# An antibody Fv against a RING-type E3 ubiquitin transferase

The target, a RING-type E3 ubiquitin transferase from Ecdysozoa, or one domain of it: MLPCTSHLSPLSHATDPLMQTLMEDPVELPSGVVMDRPTIVRHLLNDPTDPFTRQPLSEEQLLPAETLKKEIRDWIAAKNNSRSSS

The starting Fv: VH: EVQLQQSGPGLVKPSQTLSLTCAISGDSVSSSSAFWNWIRQSPSRGLEWLGRTRLRSFWLNDYAVSVKSRITINPDTSKNQFSLQLNSVTPEDTAVYYCARTPHNPTRAGTGFGMDVWGQGTMVTVSS VL: QAVVTQPASVSGSPGQSITISCTGTSSDIAAMSFTSWYQQHPGKAPKLIIYEVSKRPSGISYRFSGSKSGNTASLTISGLQAEDEANYYCSSLYGGISFGGGTKVTVL

A model of the two together, with the target as the first chain:
Amino acid sequence: MLPCTSHLSPLSHATDPLMQTLMEDPVELPSGVVMDRPTIVRHLLNDPTDPFTRQPLSEEQLLPAETLKKEIRDWIAAKNNSRSSS
Amino acid sequence: EVQLQQSGPGLVKPSQTLSLTCAISGDSVSSSSAFWNWIRQSPSRGLEWLGRTRLRSFWLNDYAVSVKSRITINPDTSKNQFSLQLNSVTPEDTAVYYCARTPHNPTRAGTGFGMDVWGQGTMVTVSS
Amino acid sequence: QAVVTQPASVSGSPGQSITISCTGTSSDIAAMSFTSWYQQHPGKAPKLIIYEVSKRPSGISYRFSGSKSGNTASLTISGLQAEDEANYYCSSLYGGISFGGGTKVTVL
């Protein structure tokens, strides 16, 4: 029952839509799409557009998703603590 | 129950500004869980998304490239409404105009972008 | 010009299943991951029937289902009924939101 086992499933709502991996630093694009900051920043180096809408996008327009980021960090912390300690 | 009620003139002369208003009941224009859209529909162009406004930490507007130079969408929190202004209209802007809500959860990836509540539509004719 | 392409019309007999396609360009695969479908009867506003490719809003019949393969999304209407006769529009995220040209469904 408890997700404190050594191989927990990632949060489904916290998966980067392009990389399909757990996000570490989620950001929201002006379009409303949420993705991981390293993913979108790498994309912007090659193509200064939103990868979904193709509208112009720059790094300064990225909006922090702090509530989701905290949830991801708490999940990772719980997973790294293989024994109940907190 | 969320409802959207549109108002505004149905006839606008070329080169003038089209102005429409969408009144919201059952939700708030300043809700962080919704986007507020304008869409139009004509026989020649079909359905065409024009843009939206939403409140994040500040008001964010997103406009379709085809109208970006002429469009403004403004929220009005005191009246719980949002408006459309389209400048310099031509007969090509003749259409039924709709407002619509997109529910959005900024704390989750992949919440979708479907417009789940629509206004009744306003027929706007641009003619001399 | 439409960024996503739909057939102009599709017809079927009562009780049959029909499928409507919505095809973006090959560069639109990411945009197609957020496809929605709308039903519109004459004189009425569009009604959301599918969002995020395959999700149904509350109150939408299980007869409506959505799927995606590559840059093509599909709406399937099973158990076709007279009230399903309407125009159907898909949308993608390209350009903010882009609608297809619409498909008229006729029930024979």

Antibody residues are marked HC (heavy chain) or LC (light chain) and numbered sequentially along each; unmarked residues belong to the target. All structures and binding effects here were computed, not measured.

At one side of the site, Glu28 met HC Arg54, HC Arg56 and HC His104. The LC loops lay against Phe52 through Gln55, while HC CDR3 reached His13 and Thr67. This Fv served as the first working design.

## Glu28 and the neighbouring loop

Step 1 put glycine in place of HC Arg52, isoleucine in place of HC Arg56 and tyrosine in place of HC Phe113. The originals had, respectively, hydrogen-bonded to the Ser31 backbone, formed a salt bridge with Glu28, and covered Gly32 and Val33. With these mutations, predicted binding weakened greatly. No reliable pose emerged to explain why.

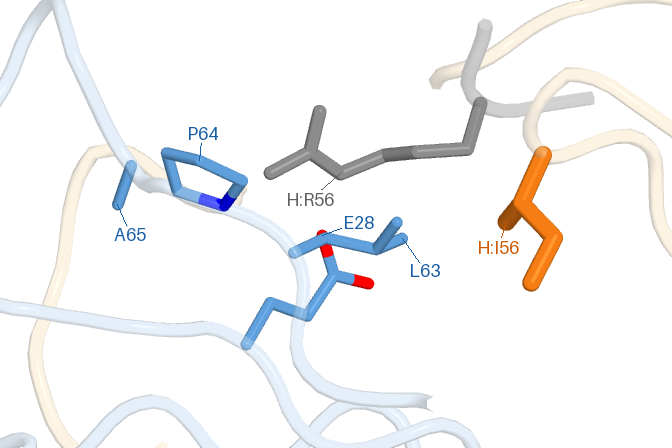
Isoleucine (new, orange) in place of HC Arg56 (old, gray), with target Glu28, Leu63 and Pro64 in blue. Here and below, any dashes link polar atoms that lie close in one sampled model; the discussion ignores those that don't recur across predictions.

Step 2 put lysine in place of HC Arg54, asparagine in place of HC Arg108 and glutamine in place of LC Tyr94. Their partners had been Glu28 through Pro30, His13 and target Arg54, respectively. The variant's modelled grip was looser than before. Lysine bonded only to the Pro30 backbone, suggesting that it could not bridge several acceptors as arginine had.

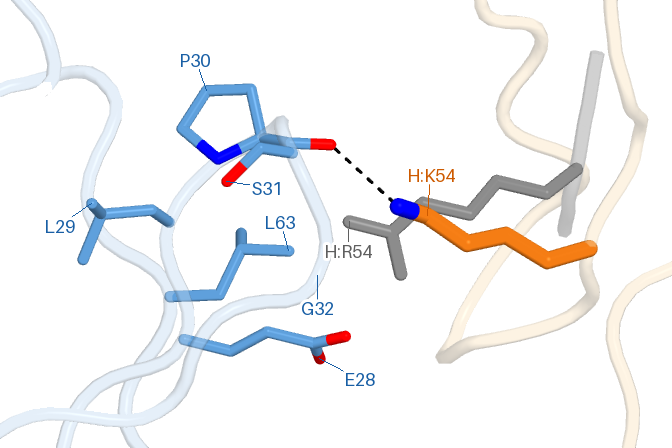
Lysine in place of HC Arg54, beside Glu28, Leu29 and Pro30.

Step 3 put tyrosine in place of HC Phe35, histidine in place of HC Arg52 and glutamine in place of HC Ala109. The first had grazed Ser31 and Gly32; the others had bonded to the Ser31 and His13 backbones. In this variant, the predicted hold was much weaker. Tyrosine bonded to Glu28 and glutamine to Val34, but the Ser31 and His13 bonds vanished, as did that from HC His104 to Glu28. The losses perhaps outweighed the gains.

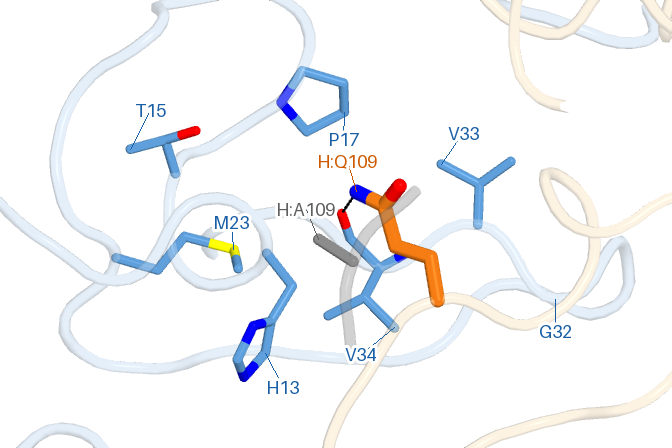
Glutamine in place of HC Ala109, near His13, Met23 and Val34.

## Phe52 and the HC loops

Step 4 put glycine in place of HC Leu60, tyrosine in place of LC Ala30 and proline in place of LC Gly95. These had skimmed Pro30, touched Phe52, and bonded to Thr53 and Gln55. With these mutations, computed binding weakened sharply. Tyrosine added Leu18, but proline made neither bond, plausibly because its ring restricts the backbone and removes the amide hydrogen.

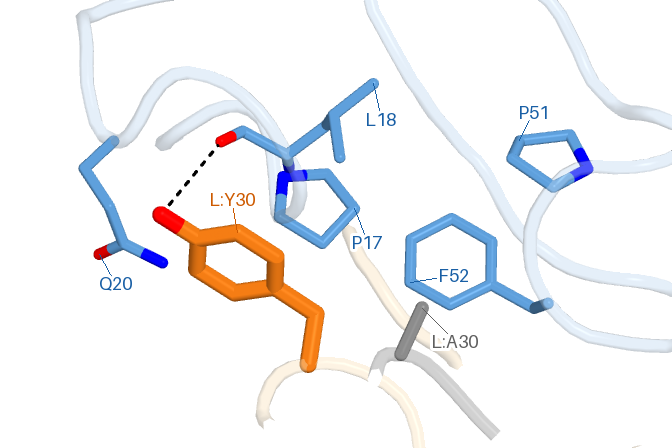
Tyrosine in place of LC Ala30, beside Leu18 and Phe52.

Step 5 put serine in place of HC His104, phenylalanine in place of LC Leu93 and proline in place of LC Gly96. These had bonded to Glu28, rested against Phe52, and brushed Thr53 and Gln55. The variant's predicted grip was far looser. Its pose was too uncertain to interpret.

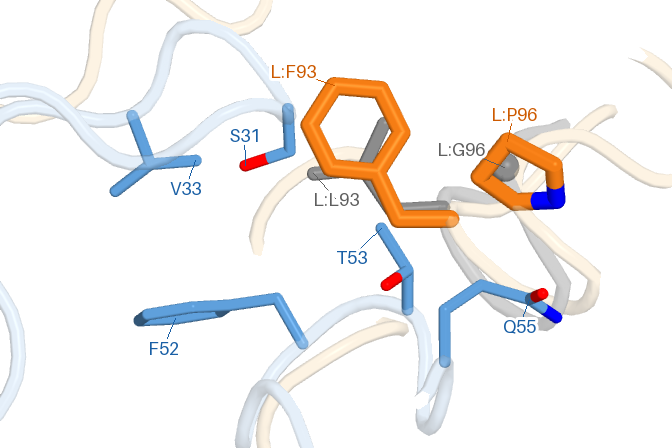
Phenylalanine in place of LC Leu93 and proline in place of LC Gly96, near Phe52, Thr53 and Gln55.

Step 6 put proline in place of HC Arg52, phenylalanine in place of HC Leu60 and serine in place of HC Thr107, formerly in contact with Ser31, Pro30 (faintly) and Thr67. In this variant, the modelled hold was weaker. Phenylalanine met Pro30 and serine kept Thr67. The likelier costs were the lost Ser31 bond and the broken salt bridge between HC Arg56 and Glu28.

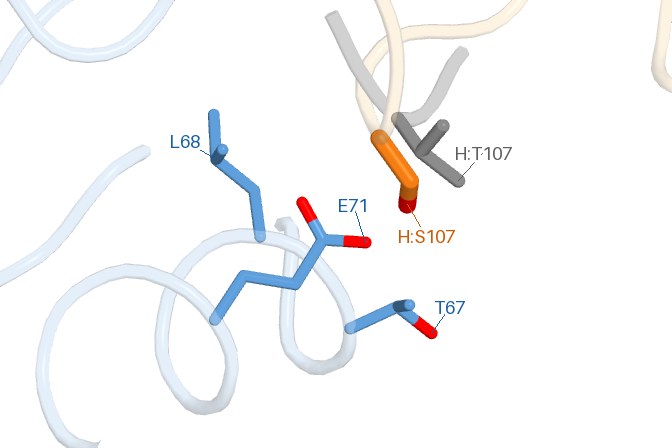
Serine in place of HC Thr107, near Thr67, Leu68 and Glu71.

## Glu28, Leu63 and the Thr53 backbone

Step 7 put leucine in place of HC Phe35, glutamate in place of HC Arg56 and proline in place of LC Gly96. The arginine had engaged Glu28, Leu63 and Pro64; the others had scarcely reached the target. With these mutations, predicted binding weakened greatly. Repulsion from Glu28 was plausible, but there was no dependable pose to support it.

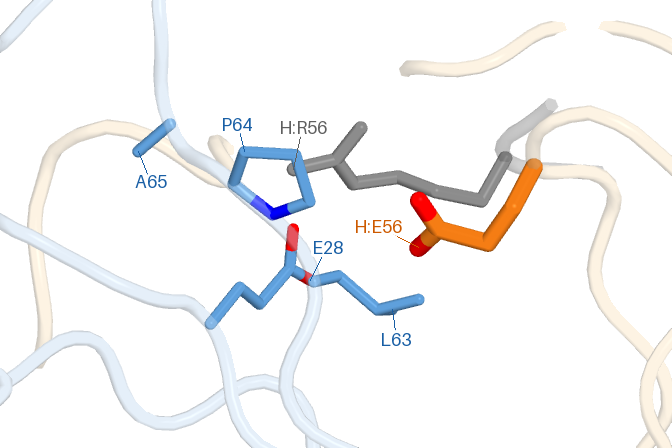
Glutamate in place of HC Arg56, overlaid on the earlier pose near Glu28 and Leu63.

Step 8 put tyrosine in place of HC Arg56, isoleucine in place of HC His104 and leucine in place of LC Gly95. The first two had bound Glu28, the third Thr53 and Gln55. The variant's computed grip was much looser. Tyrosine made backbone bonds to Glu28, Gln61 and Leu63, yet these apparently could not offset the losses, including a salt bridge and the histidine's bond to Glu28.

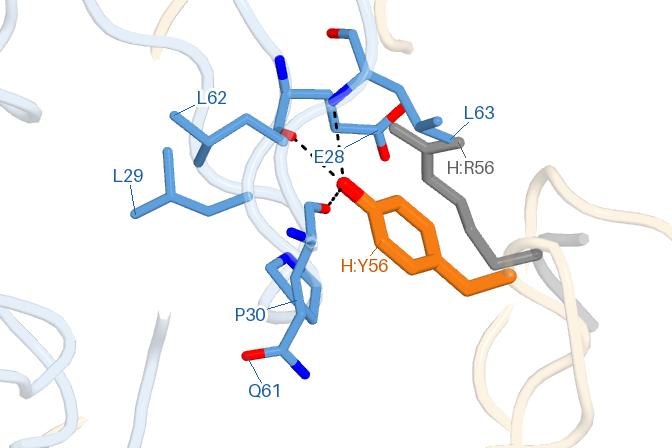
Tyrosine in place of HC Arg56 near Glu28, Gln61 and Leu63, with the old binder overlaid on the new pose.

Step 9 put tyrosine in place of HC His104, histidine in place of LC Phe34 and glutamine in place of LC Gly95. These had contacted Glu28, Phe52, and both Thr53 and Gln55. In this variant, the predicted hold was far weaker. Only the Gln55 bond disappeared, so the contacts explained little of the decline.

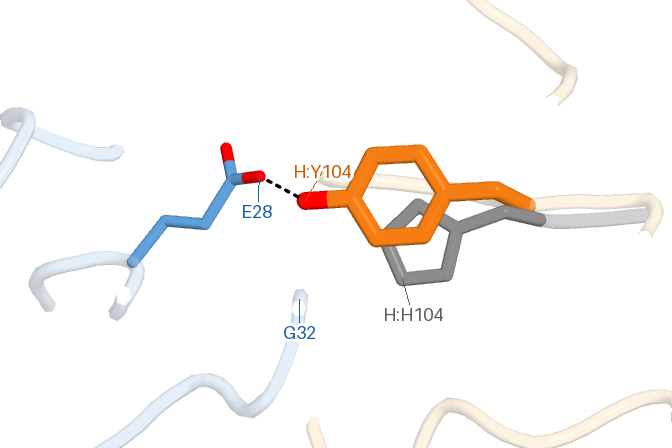
Tyrosine in place of HC His104, beside Glu28 and Gly32.

## Around the Phe52 ring

Step 10 put proline in place of HC Ala109, arginine in place of LC Ala30 and phenylalanine in place of LC Leu93. The first had bonded to His13; the others had touched Phe52. With these mutations, predicted binding held about steady. Arginine reached Leu18 and Pro51, and phenylalanine Ser31 and Thr53, possibly balancing lost backbone bonds to His13, Leu29 and Thr53.

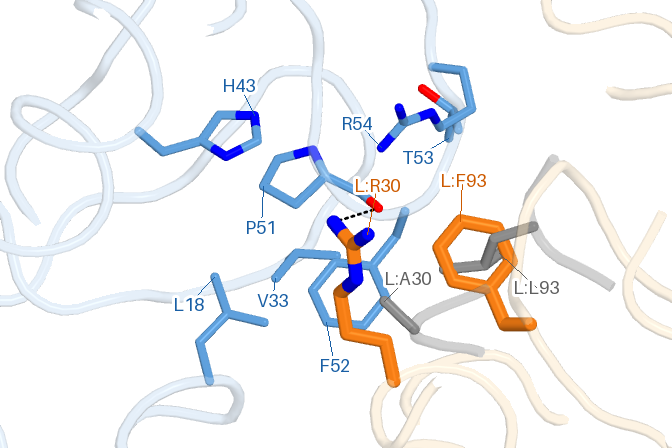
Arginine in place of LC Ala30 and phenylalanine in place of LC Leu93, near Leu18, Pro51 and Phe52.

Step 11, still made on the starting Fv, put lysine in place of HC Arg56, isoleucine in place of HC Thr107 and valine in place of LC Phe34. Their partners had included Glu28, Thr67 and Phe52. The variant's modelled grip was far looser. All three contacts survived, although the arginine's bond to Pro64 was gone. A smaller surface against Phe52 may also have contributed.

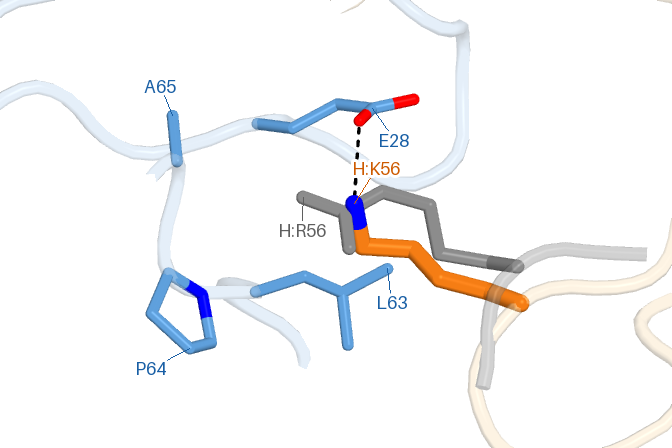
Lysine in place of HC Arg56, near Glu28, Leu63 and Pro64.

Step 12 put arginine in place of LC Ala30, leucine in place of LC Ser33 and phenylalanine in place of LC Tyr94. Alanine had touched Phe52 and tyrosine target Arg54; serine had no stable partner. In this variant, the predicted hold was stronger, and it became the working design. All three new side chains met Phe52, probably burying its ring more fully. LC Arg30 also reached Leu18 and bonded to the Pro51 backbone, despite the like charge of target Arg54 nearby. Elsewhere, HC Thr107 gained hydrogen bonds to Thr67 and Leu68.

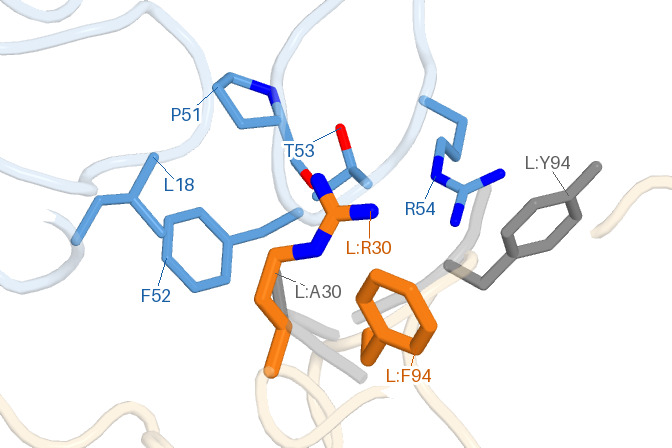
Arginine in place of LC Ala30 and phenylalanine in place of LC Tyr94, near target Pro51, Phe52 and Arg54.

## From Glu28 to His13 and Thr67

Step 13 put isoleucine in place of HC Ser57, arginine in place of HC His104 and serine in place of HC Thr107. These had grazed Leu63, bonded to Glu28, and bonded to Thr67 and Leu68. With these mutations, computed binding weakened against the new working design. Isoleucine settled on Leu63, arginine bonded to Gly32 and serine to His13. Losing the earlier bonds, and a salt bridge from HC Arg108 to Glu71, probably mattered more.

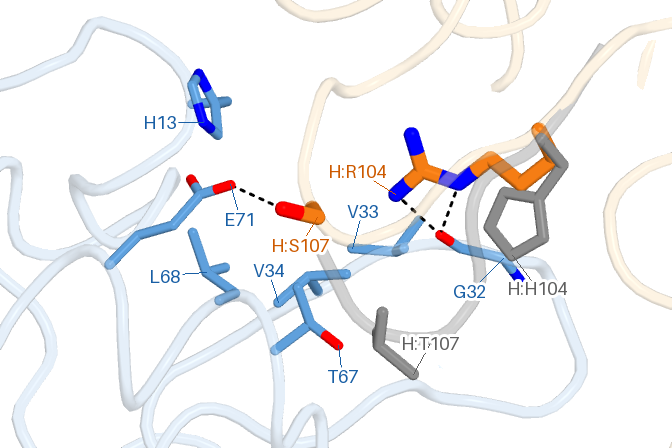
Serine in place of HC Thr107 and arginine in place of HC His104 near His13, Gly32 and Thr67, with the old binder overlaid on the new pose.

Step 14 put glutamine in place of HC Arg52, methionine in place of HC Arg56 and tryptophan in place of HC Phe113. Their partners had included Ser31, Glu28 and Val33. The variant's predicted grip was much looser. Glutamine and tryptophan found no lasting contacts, and methionine offered only packing. Both salt bridges to Glu28 disappeared, a likely contributor.

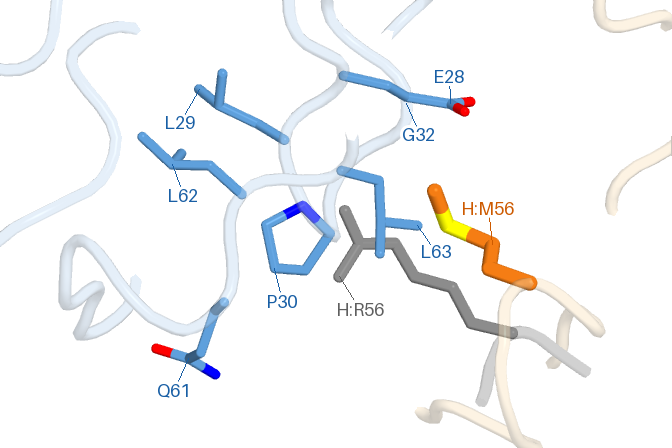
Methionine in place of HC Arg56, near Glu28, Pro30 and Leu63.

Step 15 put alanine in place of HC Thr102, aspartate in place of HC Thr107 and valine in place of HC Ala109. The first had no regular partner, the second had bonded to Thr67 and Leu68, and the third had touched His13 and Val34. In this variant, the modelled hold was stronger, and the mutations were kept. Aspartate bonded to the Thr67 and Leu68 backbone near the start of a helix, where exposed amides often suit a carboxylate. Valine bonded to the His13 backbone and added nonpolar contacts with Pro17 and Met23. Either could have helped; none of the three was tested alone.

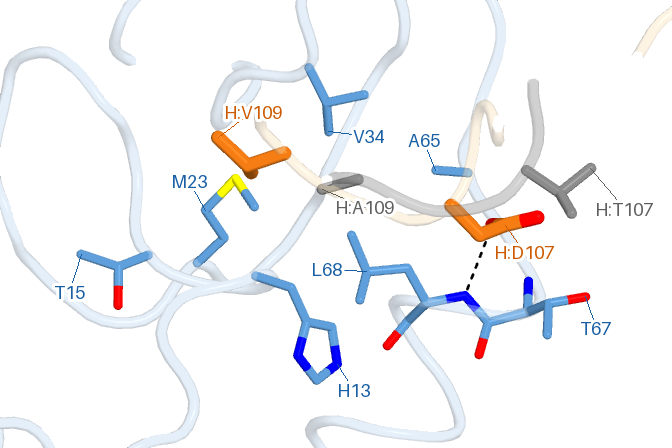
Valine in place of HC Ala109 and aspartate in place of HC Thr107, near His13, Met23, Thr67 and Leu68.

## The whole interface

The best design combined steps 12 and 15. Its interface was confidently modelled, and its predicted binding far exceeded that of the starting Fv.

Its sequence: VH: EVQLQQSGPGLVKPSQTLSLTCAISGDSVSSSSAFWNWIRQSPSRGLEWLGRTRLRSFWLNDYAVSVKSRITINPDTSKNQFSLQLNSVTPEDTAVYYCARAPHNPDRVGTGFGMDVWGQGTMVTVSS VL: QAVVTQPASVSGSPGQSITISCTGTSSDIRAMLFTSWYQQHPGKAPKLIIYEVSKRPSGISYRFSGSKSGNTASLTISGLQAEDEANYYCSSLFGGISFGGGTKVTVL

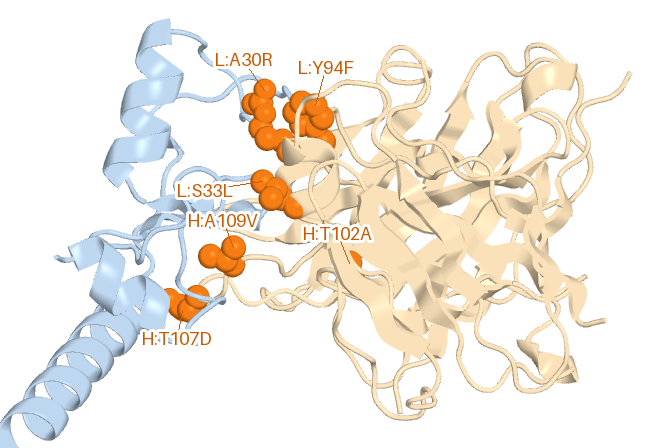
The final complex, with the target pale blue, the binder pale orange and the mutated side chains as orange spheres.

The predictions favored a polar network around Glu28 through Ser31, supplied by HC Arg52, HC Arg54, HC Arg56 and HC His104. Around Phe52, they favored a nonpolar enclosure of LC Leu33, LC Phe34, LC Leu93 and LC Phe94, with LC Arg30 at its edge. In HC CDR3, they favored aspartate at position 107 facing the helix and a compact hydrophobic valine at 109.

They disfavored every variant that replaced a member of the polar network, even with lysine for arginine. Replacing HC Phe35, HC Phe113, LC Phe34 or LC Gly95, or putting proline in place of LC Gly96, always accompanied large predicted losses. Because the mutations came in groups, each preference remained an inference.